Interviewer: The target is a protein adenylyltransferase from the DPANN group.

Target sequence: MKKIEEIKKKAMPVLKKFSVTRAGIFGSYARGEQNEKSDVDFLIEIEGGADLVELIRLKSNLQKAISKKVDLVEYGAIKKELKKDILNDEIRLI

Starting minibinder: MRQRILTLPDGSELIIARDGDDIIFTFPDGVERQMLKRWNGHSLFKDAHKYGADLDALAAAIEALR

Folding the sequences together gives this model.
Amino acid sequence: MKKIEEIKKKAMPVLKKFSVTRAGIFGSYARGEQNEKSDVDFLIEIEGGADLVELIRLKSNLQKAISKKVDLVEYGAIKKELKKDILNDEIRLI
Amino acid sequence: MRQRILTLPDGSELIIARDGDDIIFTFPDGVERQMLKRWNGHSLFKDAHKYGADLDALAAAIEALR
Repeated sequence: MKKIEEIKKKAMPVLKKFSVTRAGIFGSYARGEQNEKSDVDFLIEIEGGADLVELIRLKSNLQKAISKKVDLVEYGAIKKELKKDILNDEIRLI
Repeated sequence: MRQRILTLPDGSELIIARDGDDIIFTFPDGVERQMLKRWNGHSLFKDAHKYGADLDALAAAIEALR
């Protein structure tokens, strides 16, 4: 809880800057199973869709803001067989 | 054909070139991938991470070639 709130506080300015319309954390951070080497896994949706340069820059800016490695997955790109589990674990930020 | 060369941490090179409307990555092991019309953001992040490409330099190179 405290780690997620800290991540949210640091990430929110970046998410707004990139016009992210939906975001959540999933994976080990959402389940409280993270260690010091764990990536922070974000689900994201960007208004109007995202191109590759925008996604690369969003990842870079998020990593700088939270001082942790970040992995990005678009909601529409979630693998079908994993979708229920990922969304069940998701902690919404936006 | 315009191109940009990114030096990776191990000294090898990632070549990014424009071919018509496509941007083509050539990785050190000779693997090519096209981006702009057949973009797969998740696959690209994995490939860039695997080779250690600097994300800001990668974004700048792609943007310069568009």

Designer: All structures and outcomes here are computed predictions, not experimental measurements.

Interviewer: The first trial makes binder edits p.Leu44Trp and p.Leu58Phe. Leu44 has no stable target contact, while Leu58 rests on target Ile56. What happens?

Designer: The variant ranks lower than the start, which remains the reference, our best design so far. The model cannot place it reliably; perhaps one or both rings are too bulky.

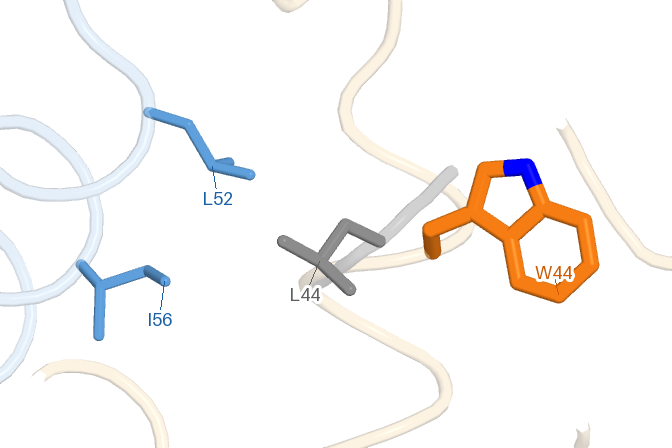
The p.Leu44Trp edit near target Leu52 and Ile56, with the old side chain gray, the new one orange and target residues blue. Dashes in these pictures mark polar contacts in a single prediction; the discussion ignores those that don't recur across predictions.

Interviewer: What about p.Met35Leu with p.Leu44Ala? Of these, only Met35 consistently touches the target, at Leu52.

Designer: The pair is predicted to be neutral and is not kept. Leu35 preserves that contact and Ala44 makes none, which may explain the tie, although binder Trp39 loses some packing.

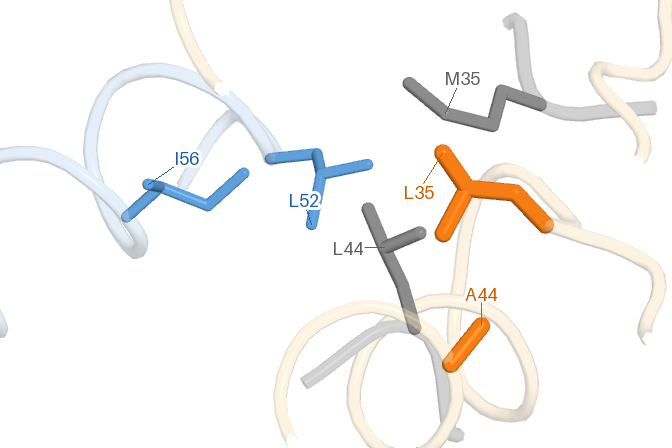
Edits p.Met35Leu and p.Leu44Ala beside target Leu52 and Ile56.

Interviewer: In the second helix, binder Leu55 meets target Ile56, Lys59 and Ser60, and Ala59 meets target Ile56 and Arg57. How do p.Leu55Met and p.Ala59Trp fare?

Designer: They underperform in silico, with no dependable binding arrangement. Tryptophan may not fit where alanine sits against the target helix.

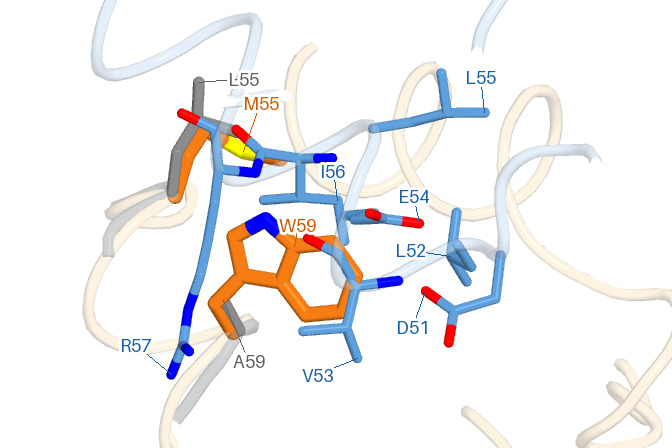
Edits p.Ala59Trp and p.Leu55Met, overlaid on the earlier pose, along target Asp51 through Arg57.

Interviewer: And p.His49Asp with p.Arg66Gln? His49, in the first helix, lacks a steady partner; terminal Arg66 forms a salt bridge with target Asp51 and touches target Val53.

Designer: This variant is far superior by the score and becomes the reference. Asp49 forms a salt bridge with target Lys59, despite lying near the target's like-charged Asp39 and Asp71. Gln66 gives up the old bridge and only grazes Val53. The new charge pair plausibly helps, but neither edit is tested alone.

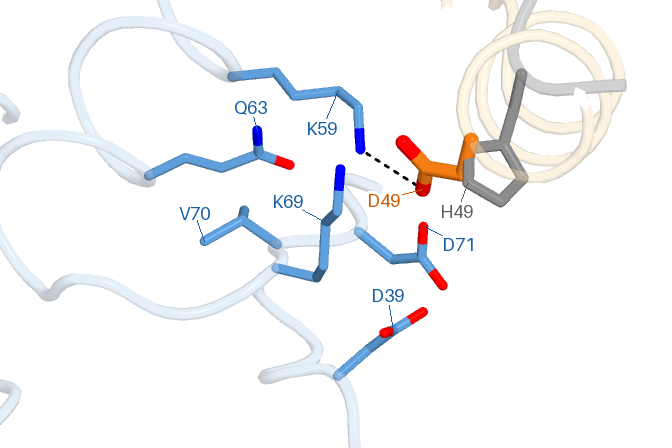
Edit p.His49Asp among target Asp39, Lys59 and Asp71.

Interviewer: Next come p.Met35Pro, at the strand residue against target Leu52, and p.Asn40Ser, at a loop residue without lasting contact.

Designer: The ranking hardly moves, so the reference stands. Pro35 only brushes Leu52 and binder Leu44 leaves it, but binder Ile23 gains packing there and binder Leu36 a backbone hydrogen bond. These shifts may cancel.

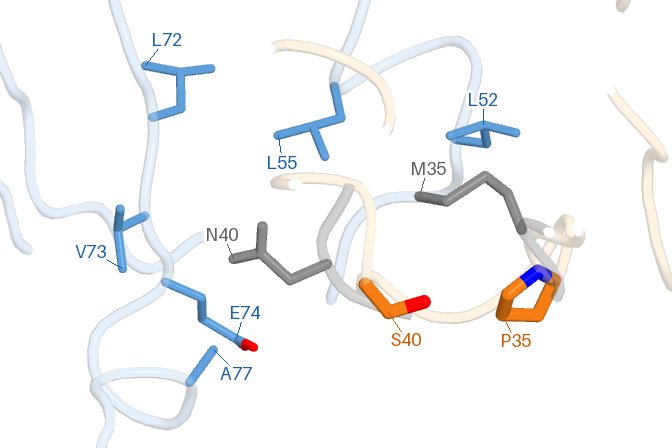
Edits p.Asn40Ser and p.Met35Pro with target Leu52, Leu55 and Glu74.

Interviewer: Binder Phe45 now lies against target Leu55, Ile56, Lys59 and Leu72, and Ala59 against target Ile56 and Arg57. What of p.Phe45Leu with p.Ala59Leu?

Designer: They are predicted to be strongly deleterious. Leu45 retains only target Lys59. Leu59 adds target Val53, while binder Ile62 loses that residue and target Leu52. Lost aromatic coverage and crowding could both contribute.

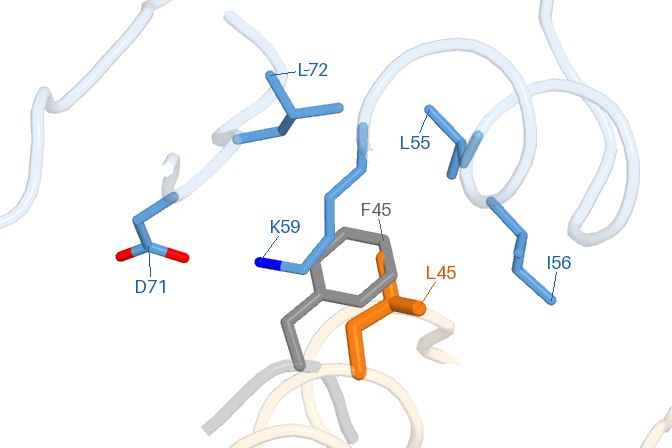
Edit p.Phe45Leu beside target Leu55, Ile56, Lys59 and Leu72.

Interviewer: Consider p.Gly41Lys with p.Leu55Met. Gly41 skims target Leu52, and binder Leu55 covers target Ile56, Lys59 and Ser60.

Designer: That design ranks lower. Lys41 packs against target Leu52 and Leu55 and pairs with target Glu74, while Met55 loses Ser60. The added contacts may not offset the cost of ordering two flexible side chains.

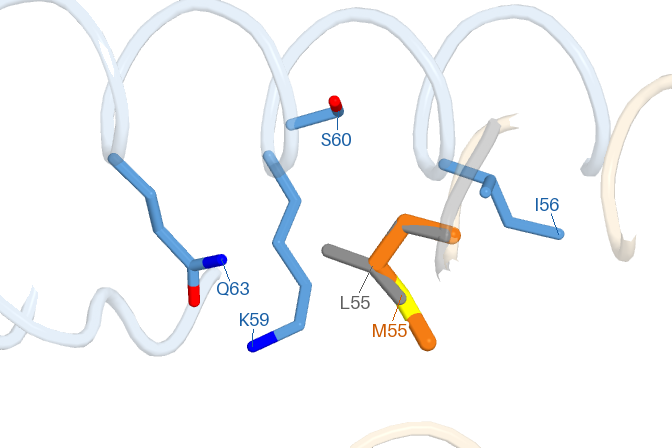
Edit p.Leu55Met near target Ile56, Lys59 and Ser60.

Interviewer: Suppose p.Leu55Met comes with p.Phe45Tyr instead, adding a hydroxyl to the ring touching target Leu55, Ile56, Lys59 and Leu72?

Designer: The result is inferior by the score. Tyr45 trades target Leu55 and Leu72 for Leu52, and Met55 again misses target Ser60. The hydroxyl may displace the ring, and new polar contacts from binder Lys46 and Asp49 apparently do not compensate.

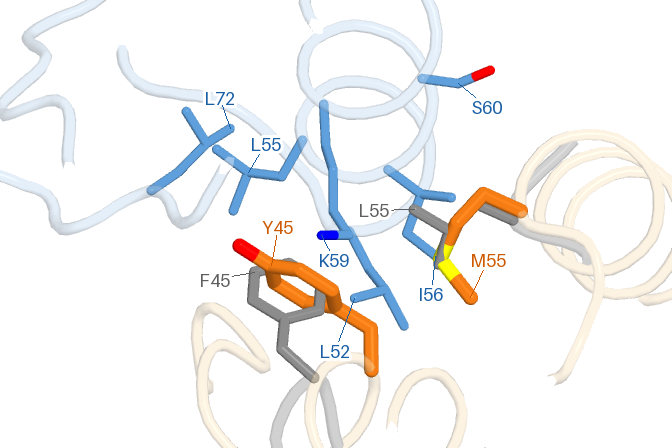
Edits p.Phe45Tyr and p.Leu55Met near target Leu52, Ile56 and Lys59, with the old binder overlaid on the new pose.

Interviewer: How about p.Lys37Glu and p.Leu44Phe? Loop residue Lys37 has no regular partner, and Leu44 touches target Leu52 in this reference.

Designer: By the model, the variant is less likely to bind. Phe44 adds target Ile56 and Glu37 stays unengaged, so the contacts do not explain the drop.

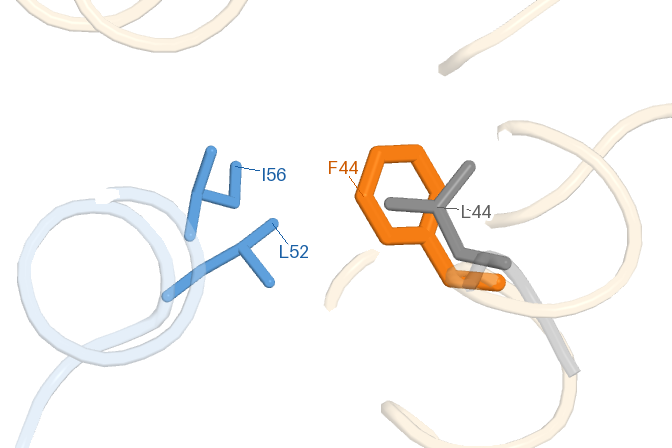
Edit p.Leu44Phe with target Leu52 and Ile56.

Interviewer: Then p.Leu44Pro and p.Leu58Phe, replacing leucines that rest on target Leu52 and Ile56, respectively?

Designer: They rank far lower. Both contacts survive, so the cause may lie within the binder: proline lacks the backbone hydrogen-bond donor a helix uses and could distort the first helix.

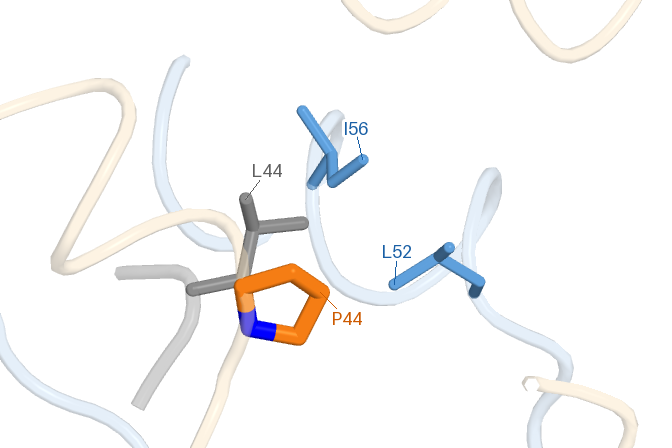
Edit p.Leu44Pro beside target Leu52 and Ile56.

Interviewer: What do p.Asn40Ile and p.Ala60Trp do? Asn40 makes no persistent contact, and Ala60 just reaches target Arg57.

Designer: They underperform in silico, although the contacts stay much the same. One possible cost is leaving hydrophobic side chains exposed.

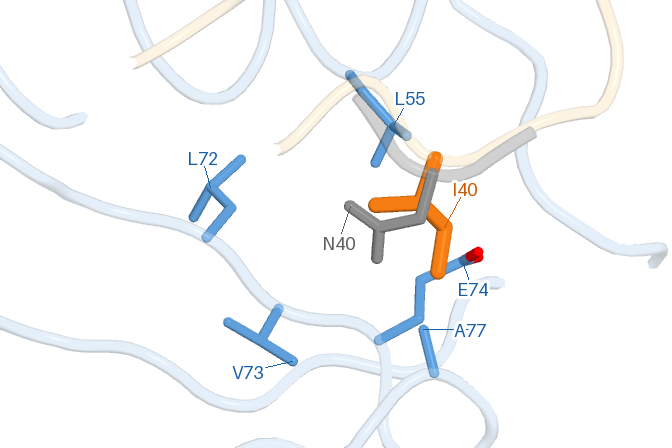
Edit p.Asn40Ile with target Leu72, Val73 and Glu74.

Interviewer: Binder His42 leans on target Val73, and Glu63 forms a salt bridge with target Arg57. What follows from p.His42Ala and p.Glu63Ile?

Designer: The pair is predicted to be deleterious. Both interactions disappear, and binder Ala59 loses target Ile56. Ile63 touches target Val53, probably a poor exchange for a charge pair.

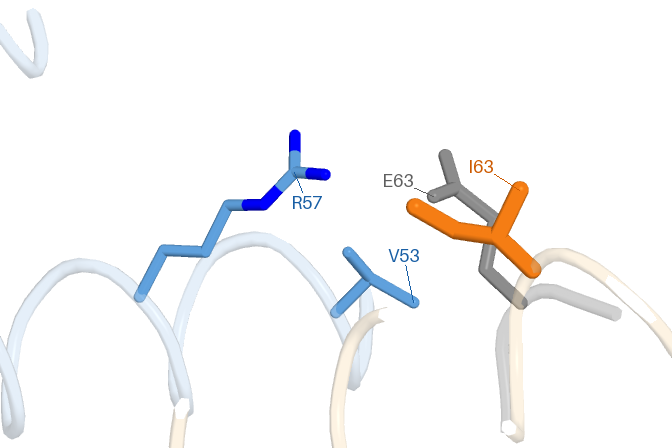
Edit p.Glu63Ile near target Val53 and Arg57.

Interviewer: And p.His42Asn with p.Leu55Val, changing the histidine on target Val73 and the leucine on target Ile56, Lys59 and Ser60?

Designer: This design is much less likely to bind, by the model, and its placement is uncertain. Valine is shorter and less suited to helices than leucine, though Asn42 may share the blame.

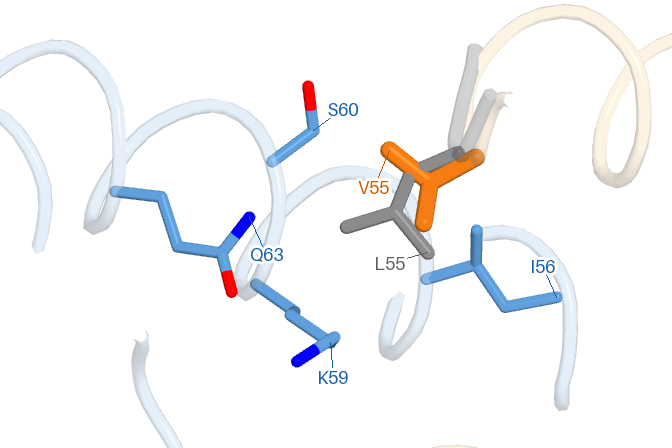
Edit p.Leu55Val with target Ile56, Lys59 and Ser60.

Interviewer: Take p.Gly41Ala and p.Ile62Val. Gly41 grazes target Leu52, while Ile62 sits against target Leu52 and Val53.

Designer: Together they outperform the reference in silico, and both carry forward. Ala41 lightly touches target Leu52 and Leu55, and Val62 keeps only Val53. The contacts offer little explanation; alanine may steady the first helix, but its effect is not isolated.

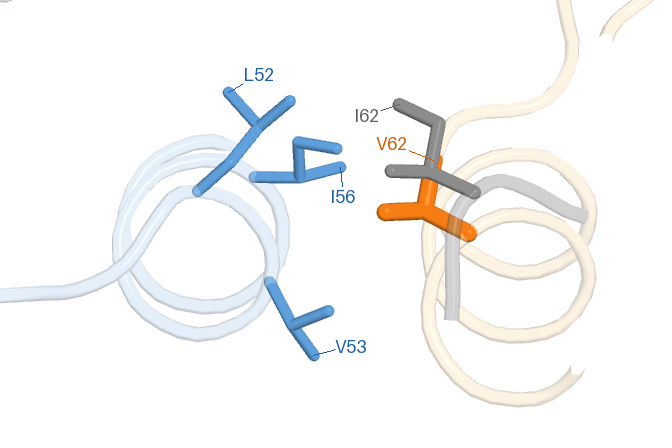
Edit p.Ile62Val beside target Leu52, Val53 and Ile56.

Interviewer: In this new reference, Phe45 contacts target Leu55, Ile56 and Lys59, and Gln66 brushes target Asp51 and Val53. What about p.Phe45Arg and p.Gln66Phe?

Designer: They are far inferior by the score, and no convincing complex emerges. Arginine would put positive charge on a largely hydrophobic patch beside a lysine, a likely mismatch.

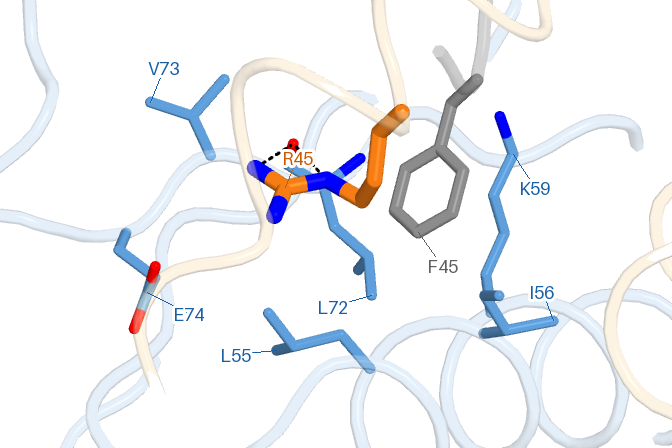
Edit p.Phe45Arg near target Leu55, Ile56 and Lys59.

Interviewer: How do p.Leu44Phe and p.Ala59Met compare? Leu44 meets target Leu52; Ala59 meets target Ile56 and Arg57.

Designer: They rank much lower. Those contacts persist and Phe44 adds Ile56, so lost packing is not the explanation. Larger side chains may strain a close fit.

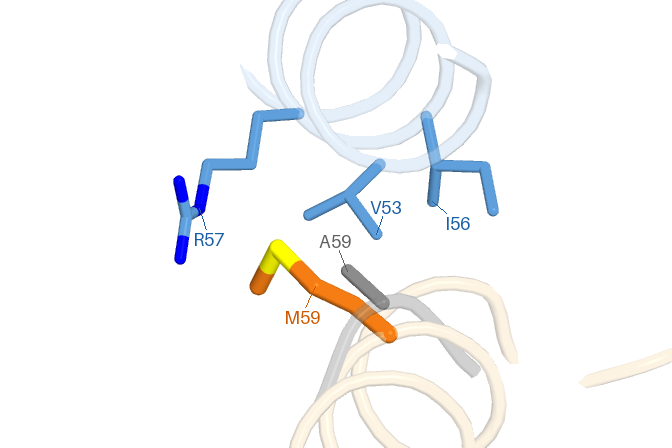
Edit p.Ala59Met with target Val53, Ile56 and Arg57.

Interviewer: His42 now hydrogen-bonds to target Asp71, and Ala59 still faces target Ile56 and Arg57. What happens with p.His42Arg and p.Ala59Asp?

Designer: The variant underperforms heavily in silico, with no trustworthy placement. The charges look complementary to their target neighbors, but burying aspartate against Ile56 could be costly.

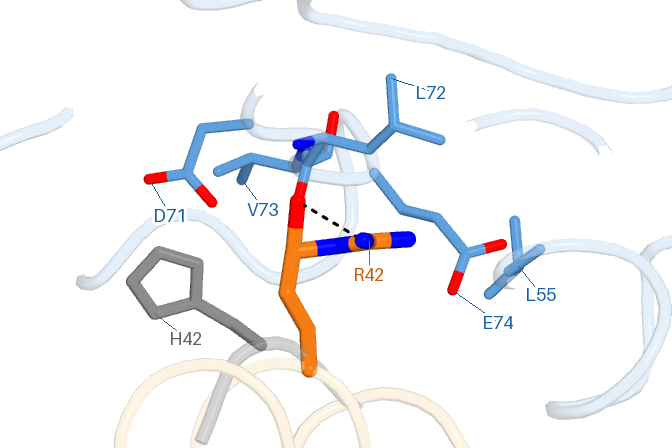
Edit p.His42Arg near target Asp71, Val73 and Glu74.

Interviewer: And p.Phe45Val with p.Asp56Gln? Phe45 covers target Leu55, Ile56 and Lys59; Asp56 hydrogen-bonds to target Ser60 and pairs with target Lys64.

Designer: The combination is predicted to be deleterious. Val45 loses target Leu55, and binder Leu44 loses target Leu52. Gln56 keeps the hydrogen bond without the salt bridge. Reduced packing and lost charge may both matter.

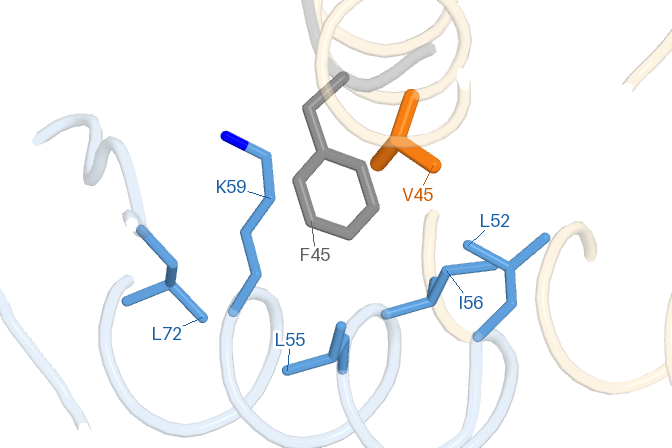
Edit p.Phe45Val beside target Leu52, Leu55, Ile56 and Lys59.

Interviewer: Which design ranks highest overall?

Designer: The one carrying p.Gly41Ala, p.His49Asp, p.Ile62Val and p.Arg66Gln. It ranks far above the start, with a confidently predicted interface.

Its sequence: MRQRILTLPDGSELIIARDGDDIIFTFPDGVERQMLKRWNAHSLFKDADKYGADLDALAAAVEALQ

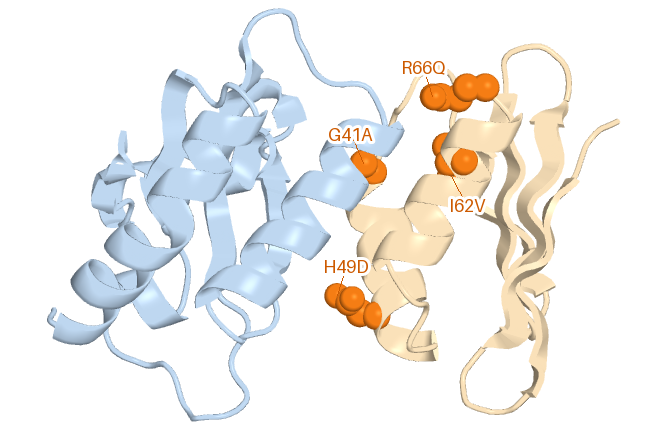
The whole final complex, with the target pale blue, the binder pale orange and side chains that differ from the start as orange spheres.

Interviewer: What does this target want from a binder?

Designer: The predictions favor hydrophobic coverage of the target helix bearing Leu52, Val53, Leu55 and Ile56. Binder Phe25, Met35 and Leu44 gather on Leu52, while binder Phe45, Leu55, Leu58, Ala59 and Val62 cover the adjoining surface. Since edits come in pairs, individual preferences are inferences: phenylalanine at 45, leucine at 55 and 58, and compact residues at 41, 59 and 62.

Around that core, they favor acidic binder residues: Asp49, Asp56 and Glu63 pair with target Lys59, Lys64 and Arg57, respectively. Binder Arg38 and His42 meet target Glu74 and Asp71. In the binder, the predictions argue against bulk or charge at 59, aromatic rings at 44 and 58, proline in the first helix, and giving up Phe45 or those acidic salt bridges.